# Designing a nanobody against a DsrE family protein

The target is a DsrE family protein from Meiothermus.

Target sequence: MSLKKLIFFVTSGPANPSQATRAFRFAKTAHAEGLPAEVRLAGEAVLFARTQEFAALPSDSPLREHMQAVMDTPEIKVTLCPVSAQRHVLTKEHLVHPRFEFKYLAKVLREVSEGSAEFIYLG

Starting nanobody: DVQLVESGGGSVQAGGSLRLSCAASGRTISDFIIAWFRQAPGKEREFVVAINVRNGVTSYADSVKGRFTISVDNAKDTVYLQMNSLKPEDTAVYYCAALDLLRSEDGVYQYWGLGTQVTVSS

Predicted structure:
């Protein structure tokens, strides 16, 4: 029996980075406690996955710190809503890390309904 | 399926201009993100510019911003790349690529043209 994955879902973008900061921190913390974790980005939050946006974060930014920790941890999944990403012309070539994936909401909801994941909306 | 055919490549002196065309057939261009990539000899293929044809949002590589402009003629299912202030570093084969807005979940361009050569001499 495998543990349920925690999916930290954020839609707020760079104009209000606090929820993305929490999402990446929570995923890092969940992993440290032995829980499978995923950060899911939709709406404006997909922009955080862009190489140029990450590079523009201040060096002392908590978001930068937590994102870097998650990118350094292969077991933590980062997924983007494809519709939101396409709206911003964010494709595979723009992703800050090659392990970031595009995943339709329907697949996420199926995981939740089957009991393999918990969906935690942060905003 | 969509088929993409590039044209307009050639040789120019540094500081000159060229306009590339990418003509799409088989499907309407408004179903796609259309991009230009380029590949110089001995280098990896690199992103140049893309446009979401449906909403008009564009993304340019930093190396071409301000010099290159992407535009669309929906009636002709054709995307244009206006390249101004060309430099020898812009010398490459330029490829048109398409990503299906309705059917792609992996964020990867599925359709590619054969490319057109651009040569910029000093």
């Amino acid at each position: 029996m495998s543990l349920k994955k925690l999916i930290f879902f954020v839609t707020s973008g760079p104009a209000n980075p606090s929820q993305a900061t929490r999402a990446f921190r929570f995923a890092k913390t969940a992993h440290a406690e032995g829980l499978p974790a995923e950060v899911r980005l939709a709406g404006e939050a997909v922009l955080f996955a862009r190489t140029q946006e990450f590079a523009a974060l201040p060096s002392d930014s908590p978001l930068r710190e937590h994102m870097q920790a998650v990118m350094d941890t292969p077991e933590i999944k980062v997924t983007l809503c494809p519709v939101s990403a396409q709206r911003h012309v964010l494709t595979k070539e723009h992703l800050v890390h090659p392990r970031f994936e595009f995943k339709y909401l329907a697949k996420v909801l199926r995981e939740v309904s089957e009991g393999s994941a918990e969906f935690i909306y942060l905003g | 399926d969509v088929q993409l055919v590039e044209s307009g490549g050639g040789s120019v002196q540094a500081g000159g201009s060229l306009r590339l065309s990418c003509a799409a057939s088989g499907r309407t261009i408004s179903d796609f993100i259309i991009a230009w990539f380029r590949q110089a000899p001995g280098k990896e293929r690199e992103f140049v510019v893309a446009i979401n044809v449906r909403n008009g949002v564009t993304s340019y590589a930093d190396s071409v911003k301000g010099r290159f402009t992407i535009s669309v003629d929906n009636a002709k299912d054709t995307v244009y790349l206006q390249m101004n202030s060309l430099k020898p570093e812009d010398t490459a084969v330029y490829y048109c690529a398409a990503l299906d807005l309705l059917r792609s979940e992996d964020g990867v361009y599925q359709y590619w043209g054969l490319g057109t050569q651009v040569t910029v001499s000093s």

All structures and binding outcomes here come from computational prediction, and none has been measured in an experiment.

## The nanobody around the target's Gln86 and Thr91

The first mutant carries L101M in CDR3 (residues are numbered sequentially along each chain, without an antibody scheme). The original Leu101 rests against the target's Gln86. The mutation is predicted to boost binding greatly, and this mutant replaces the starting design as the reference, the best design so far. Met101 has the same partner, so the contacts alone do not explain the gain. Its longer, unbranched side chain may simply fit the surface better.

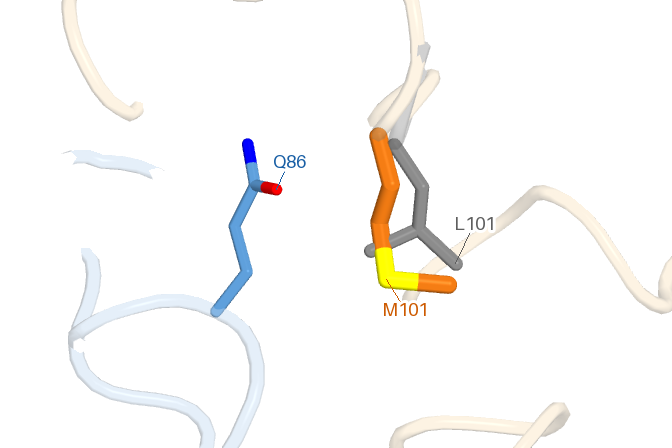
L101M beside the target's Gln86, with the old side chain in gray, the new one in orange and target residues in blue. Only one of the repeated predictions is pictured each time, with dashes for its possible hydrogen bonds; the text goes by what most predictions agree on, which may be fewer bonds.

The next mutant pairs V57Y with L99N. In the reference, Val57 of CDR2 lies against the target's His88 and Val89, and Leu99 of CDR3 against its Thr91. Together the mutations are expected to hurt badly, and neither is kept. No reliable binding mode emerges. Tyrosine may crowd a site suited to valine, or asparagine may weaken a nonpolar contact; a double mutant cannot separate the two.

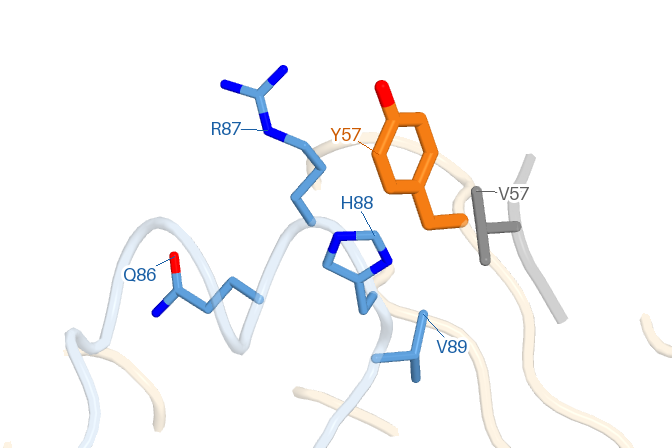
V57Y near the target's Gln86, Arg87, His88 and Val89.

E105K and G107F both alter CDR3, where Glu105 contacts the target's Tyr104 and Gly107 makes a backbone-to-backbone hydrogen bond with the target's Lys92. Predicted binding diminishes sharply, so the reference stands. The mutant's placement on the target is uncertain. Reversing a charge near the target's lysines could be costly, as could putting a ring where glycine lets the two backbones approach.

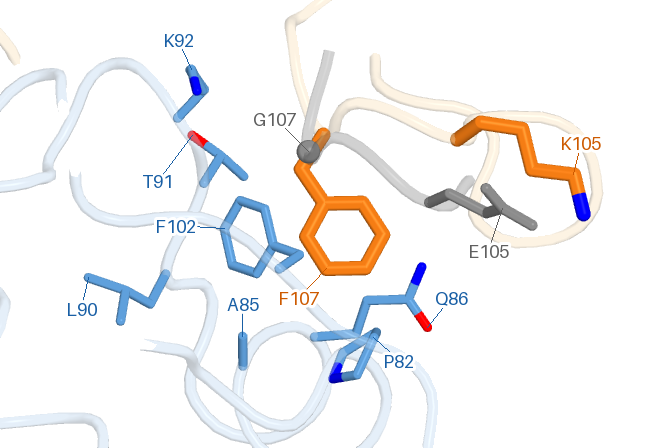
G107F and E105K, with target residues including Gln86, Thr91, Lys92 and Phe102.

L99I swaps the leucine that meets the target's Thr91 for its isomer. This is expected to hurt, and Leu99 stays. Ile99 still reaches Thr91, so no partner is lost. The likely difference is shape: isoleucine branches closer to the backbone and distributes the same volume differently.

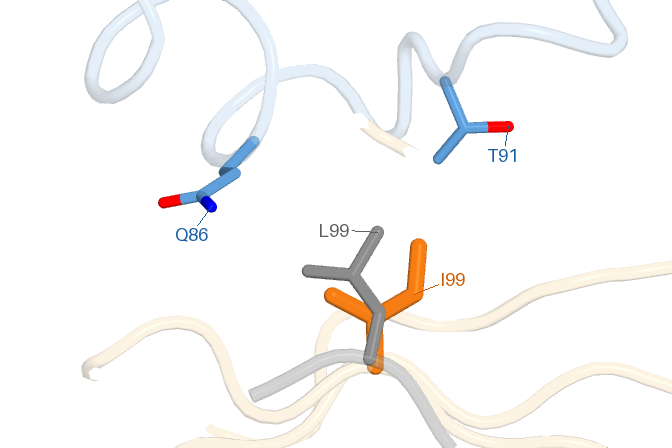
L99I next to the target's Gln86 and Thr91.

## CDR2 and the neighbouring loops

Within CDR2, N52E is combined with V57W. Asn52 hydrogen-bonds to the backbone of the target's Gln86, while Val57 sits against the target's His88 and Val89. The pair is predicted to diminish binding severely and is dropped. The model finds no convincing complex. Glutamate cannot donate a hydrogen bond as asparagine does, and tryptophan is far bulkier than valine, so either could be responsible.

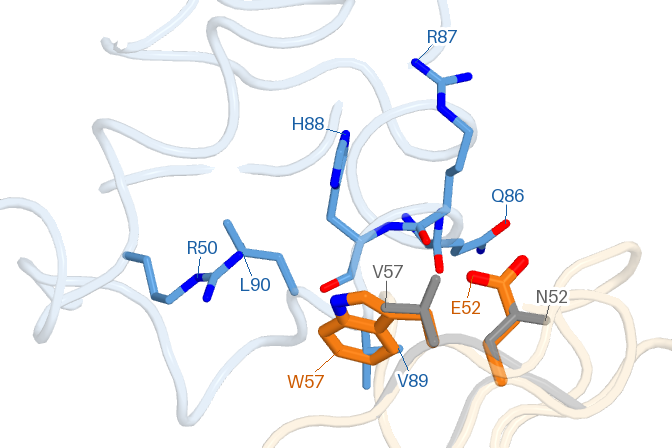
V57W and N52E in superimposed models, with the target's Arg50 and its stretch from Gln86 to Leu90.

Another mutant makes I33L and N52S. Ile33 of CDR1 touches the target's Gln86 and Val89, and Asn52 supplies the bond to the Gln86 backbone. A large loss of binding is predicted, leaving the reference as it is. With no dependable structure to inspect, we can only infer that serine is too short for the bond or that leucine branches in the wrong place.

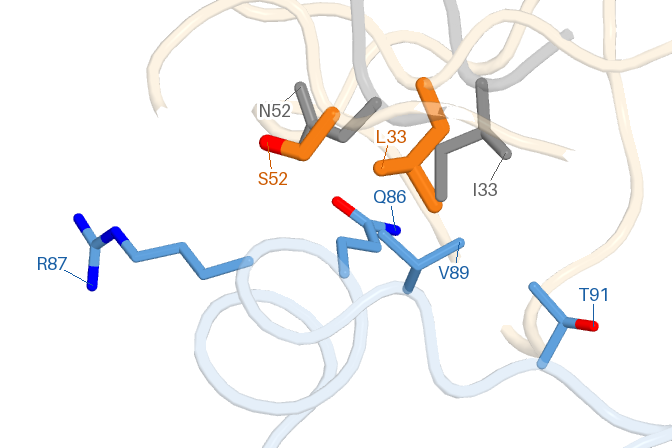
I33L and N52S near the target's Gln86, Arg87, Val89 and Thr91.

In adjoining CDR3, E105P and Y109K replace a glutamate that contacts the target's Tyr104 and a tyrosine that lies over its Thr91 and Glu93. The combination is expected to hurt a great deal and is set aside. The mutant cannot be placed with confidence. Proline removes a negative charge and restricts the loop, while lysine gives up a broad aromatic surface, and either might matter.

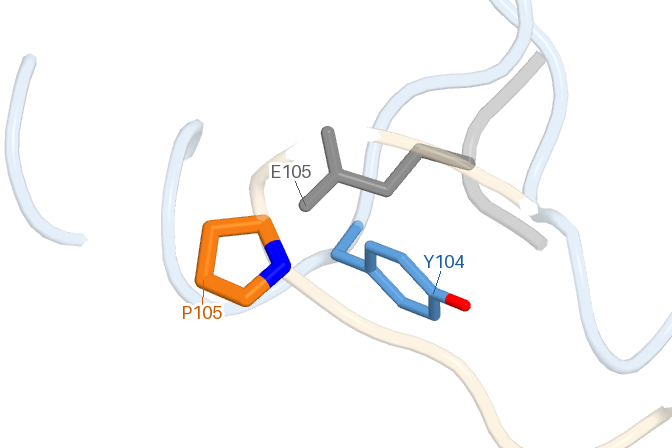
E105P and the target's Tyr104 in superimposed models.

R103K changes a CDR3 arginine that only grazes the target's Tyr104. Predicted binding is essentially unchanged, and the reference keeps Arg103. Lys103 makes no lasting contact with the target. The swap preserves the charge, and this side chain probably contributes little to the interface.

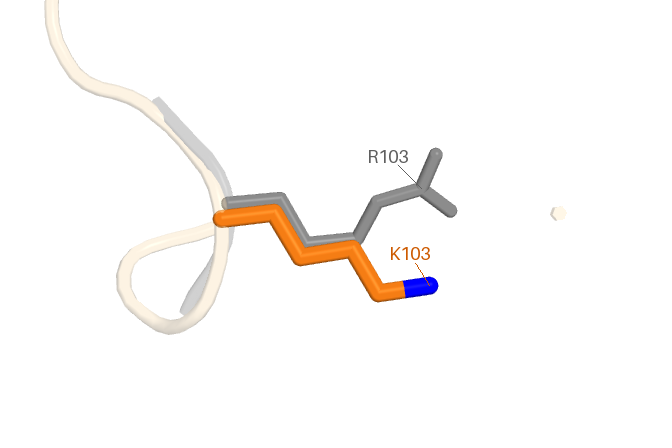
R103K, with no target residue close enough to be drawn.

## Along the target's Gln86 to Val89

N55Y and M101H come together. Asn55 of CDR2 hydrogen-bonds to the backbone of the target's Arg87, and Met101 leans on the target's Gln86. The pair is expected neither to help nor to hurt appreciably, and is not carried forward.

Tyr55 trades the hydrogen bond for side-chain contact with Arg87. His101 touches the target's Pro82, Ala85, Gln86 and Phe102, bonds through its own backbone to Gln86, and bonds to the backbone of the target's Leu90. Elsewhere, the binder's Asp31 gains a backbone bond to Gln86, its Glu105 reaches the target's Phe102 and Lys103, and its Ser59 loses contact with Val89. More contacts need not mean better predicted binding, although one mutation could be masking the other.

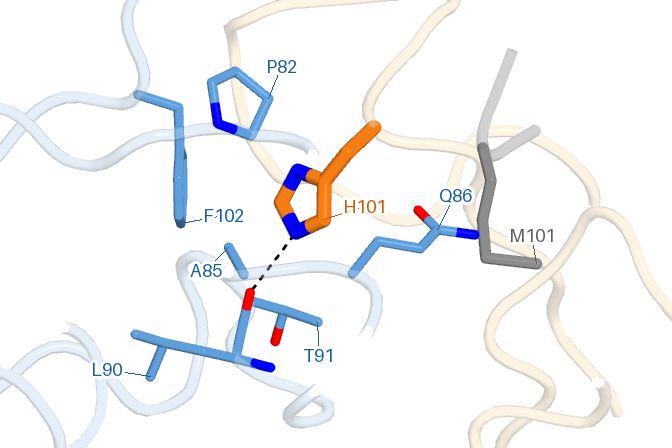
M101H among the target's Pro82, Ala85, Gln86, Leu90, Thr91 and Phe102.

N52F, made alone, replaces the asparagine bonded to the target's Gln86 backbone. It is predicted to diminish binding greatly, so Asn52 remains. The nanobody adopts a different pose, with Phe52 against the target's Phe119. A large ring unable to make the original hydrogen bond probably does not fit the original site, and the new contact does not compensate.

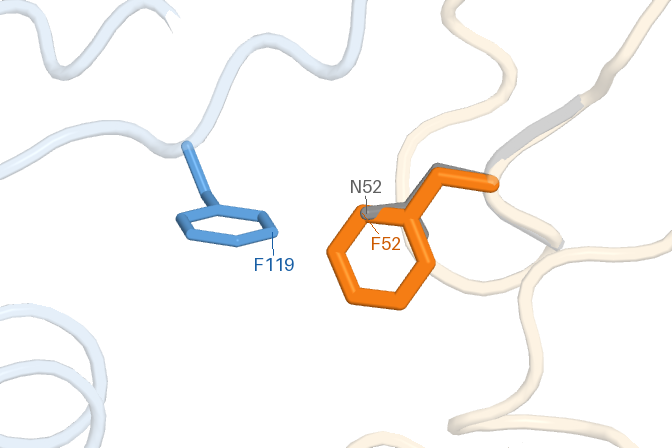
N52F and the target's Phe119 in superimposed models.

V57W is next paired with L99S, changing the binder's contacts with the target's His88 and Val89 and with its Thr91, respectively. The mutations are expected to hurt severely, and the reference is retained. Again the complex is poorly defined. Extra bulk at 57 and lost nonpolar surface at 99 are both plausible causes, as with V57Y and L99N.

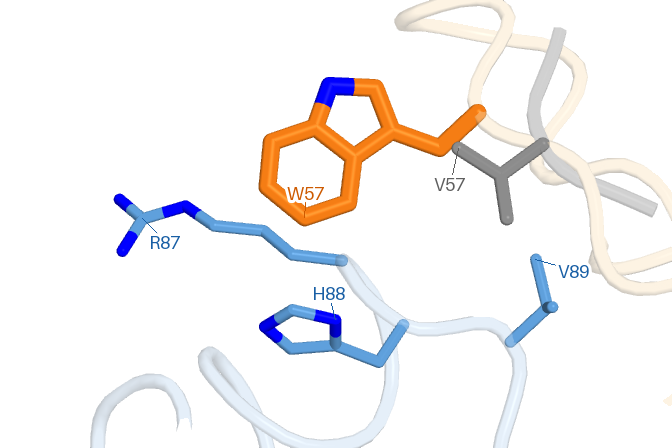
V57W beside the target's Arg87, His88 and Val89.

## The rim of the interface

The following mutant contains T28P and V108E. Thr28 in CDR1 has no persistent target contact, whereas Val108 in CDR3 rests against the target's Lys92. The pair is predicted to boost binding, and both mutations enter the reference.

Glu108 keeps the contact with Lys92 and adds a salt bridge, while Pro28 stays clear of the target. The binder's Met101 now also touches Ala85, its backbone and that of Asp31 bond to Gln86, and Ser59 loses its contact with Val89. Charge pairing is an attractive explanation, but proline may also stiffen CDR1, and neither mutation is tested alone.

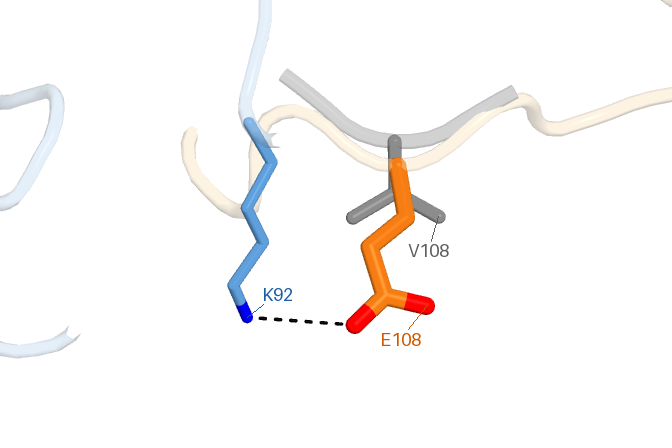
V108E next to the target's Lys92.

I29V in CDR1 and R54G in CDR2 alter residues that make no steady contact with the target. These mutations are expected to help, and the mutant becomes the reference. Neither new residue engages the target either. The backbone of Met101 gains a bond to the target's Tyr104, while Gly107 loses its backbone bond to the target's Lys92 and Glu108 keeps only its salt bridge there. These shifts do not clearly explain the gain, which may arise indirectly from loop shape or charge.

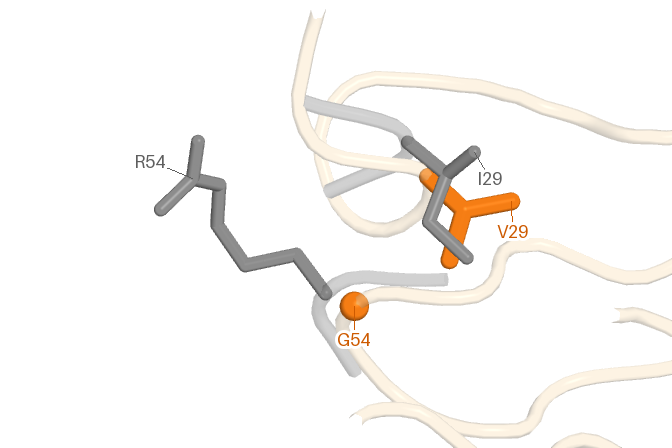
I29V and R54G, with no target residue near enough to be shown.

## The centre of the interface and the flanks of CDR3

M101N replaces a methionine that now contacts the target's Ala85, Gln86 and Phe102 and bonds through its backbone to the target's Gln86 and Tyr104. Binding is predicted to diminish steeply, and Met101 stays. No trustworthy pose is found. Asparagine, like leucine, may lack the reach of methionine or histidine, and it offers little nonpolar surface. Polarity alone seems an insufficient explanation, since histidine is tolerated alongside N55Y.

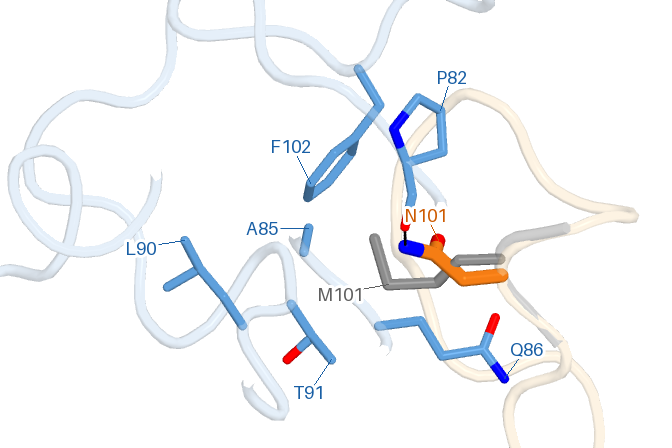
M101N with nearby target residues including Pro82, Ala85, Gln86 and Phe102.

With L99Y, an aromatic ring replaces the leucine against the target's Thr91. This is expected to hurt greatly, and the reference keeps leucine. The model cannot settle on a complex. Tyrosine is probably too large here, which, together with L99I, suggests a site sensitive to both size and shape.

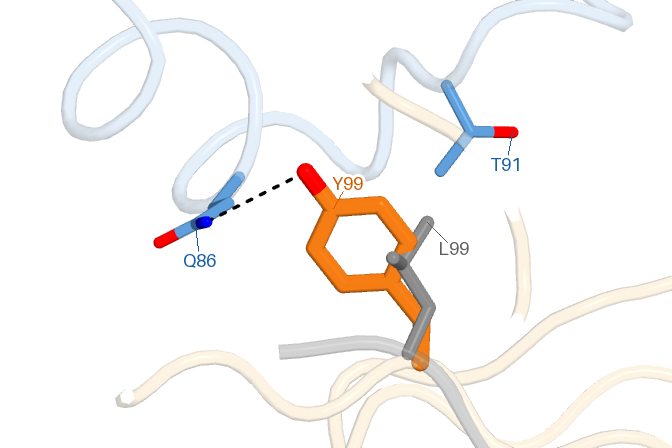
L99Y beside the target's Gln86 and Thr91.

I33L is then combined with L102Y. Ile33 now touches the target's Gln86, Val89 and Thr91; the binder's Leu102 meets the target's Val83 and bonds through its backbone to the target's Tyr104. The prediction is for greatly diminished binding, so both mutations are discarded. The binding mode becomes uncertain. Both I33L mutants fare poorly, but each carries another change, and here Tyr102 could be crowding Val83.

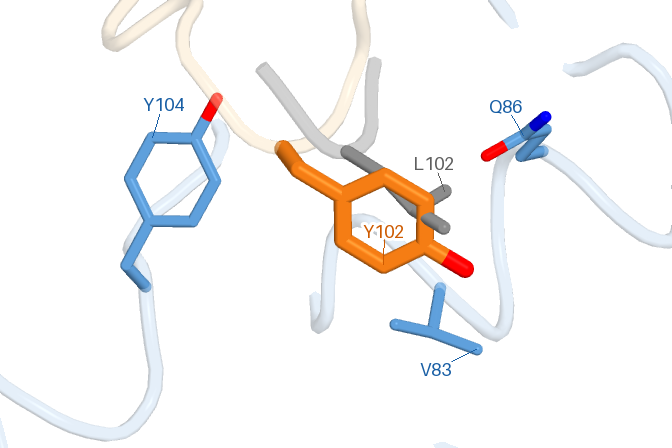
L102Y near the target's Val83, Gln86 and Tyr104.

N52D and G107D introduce two aspartates. Asn52 still bonds to the target's Gln86 backbone, while Gly107 only brushes the target's Lys92 and Phe102. The pair is expected to hurt badly and is not adopted. No credible pose results. Aspartate resembles asparagine in shape but lacks its hydrogen-bond donor, and any side chain at 107 might strain or crowd the loop.

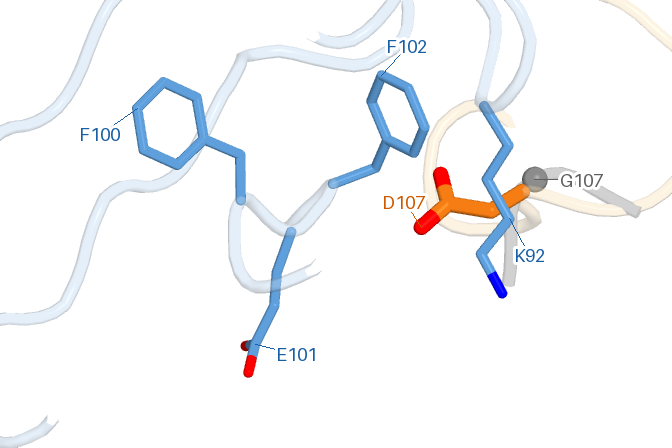
G107D in superimposed models, with the target's Lys92, Phe100, Glu101 and Phe102.

## The interface as a whole

The best design carries T28P, I29V, R54G, L101M and V108E. It is predicted to bind far better than the starting nanobody, with a confidently modelled interface.

Final nanobody: DVQLVESGGGSVQAGGSLRLSCAASGRPVSDFIIAWFRQAPGKEREFVVAINVGNGVTSYADSVKGRFTISVDNAKDTVYLQMNSLKPEDTAVYYCAALDMLRSEDGEYQYWGLGTQVTVSS

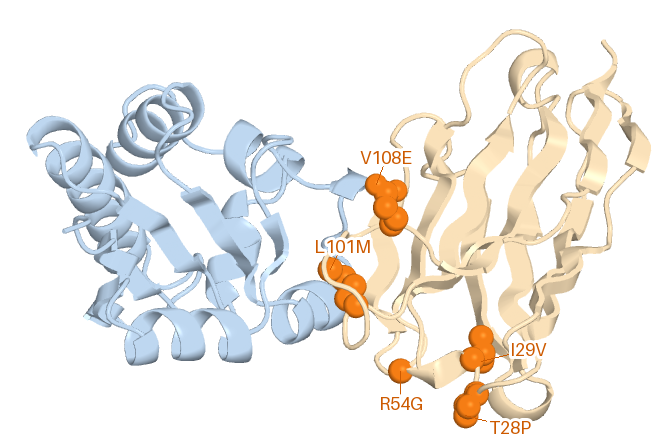
The final complex, with the target in pale blue, the binder in pale orange and side chains that differ from the start as orange spheres.

The predictions favor a binder that closely fits the target's stretch from Val83 to His94. Nonpolar side chains carry the centre: Ile33 against Gln86, Val89 and Thr91, Val57 against His88 and Val89, Leu99 against Thr91, and Leu102 against Val83. Position 101 favors a long, flexible methionine across the target's Ala85, Gln86 and Phe102. The framework's Phe37 and Phe47 cover the target's Glu93, with Phe47 and Ser59 meeting His94.

Polar groups complete the modelled interface. Asn52 and Asn55 bond to the target's backbone at Gln86 and Arg87, and every mutant that replaces Asn52 fares much worse. The CDR3 backbone bonds to the target's Tyr104, while the binder's acidic Glu105 and Glu108 pair with the target's Lys107 and Lys92.

The clearest things to avoid are phenylalanine at binder position 52, isoleucine or tyrosine at 99, and asparagine at 101. Double mutants also argue, less firmly, against aromatics at 57 or 102, polar residues at 99, leucine at 33, and replacing Glu105, Gly107 or Tyr109.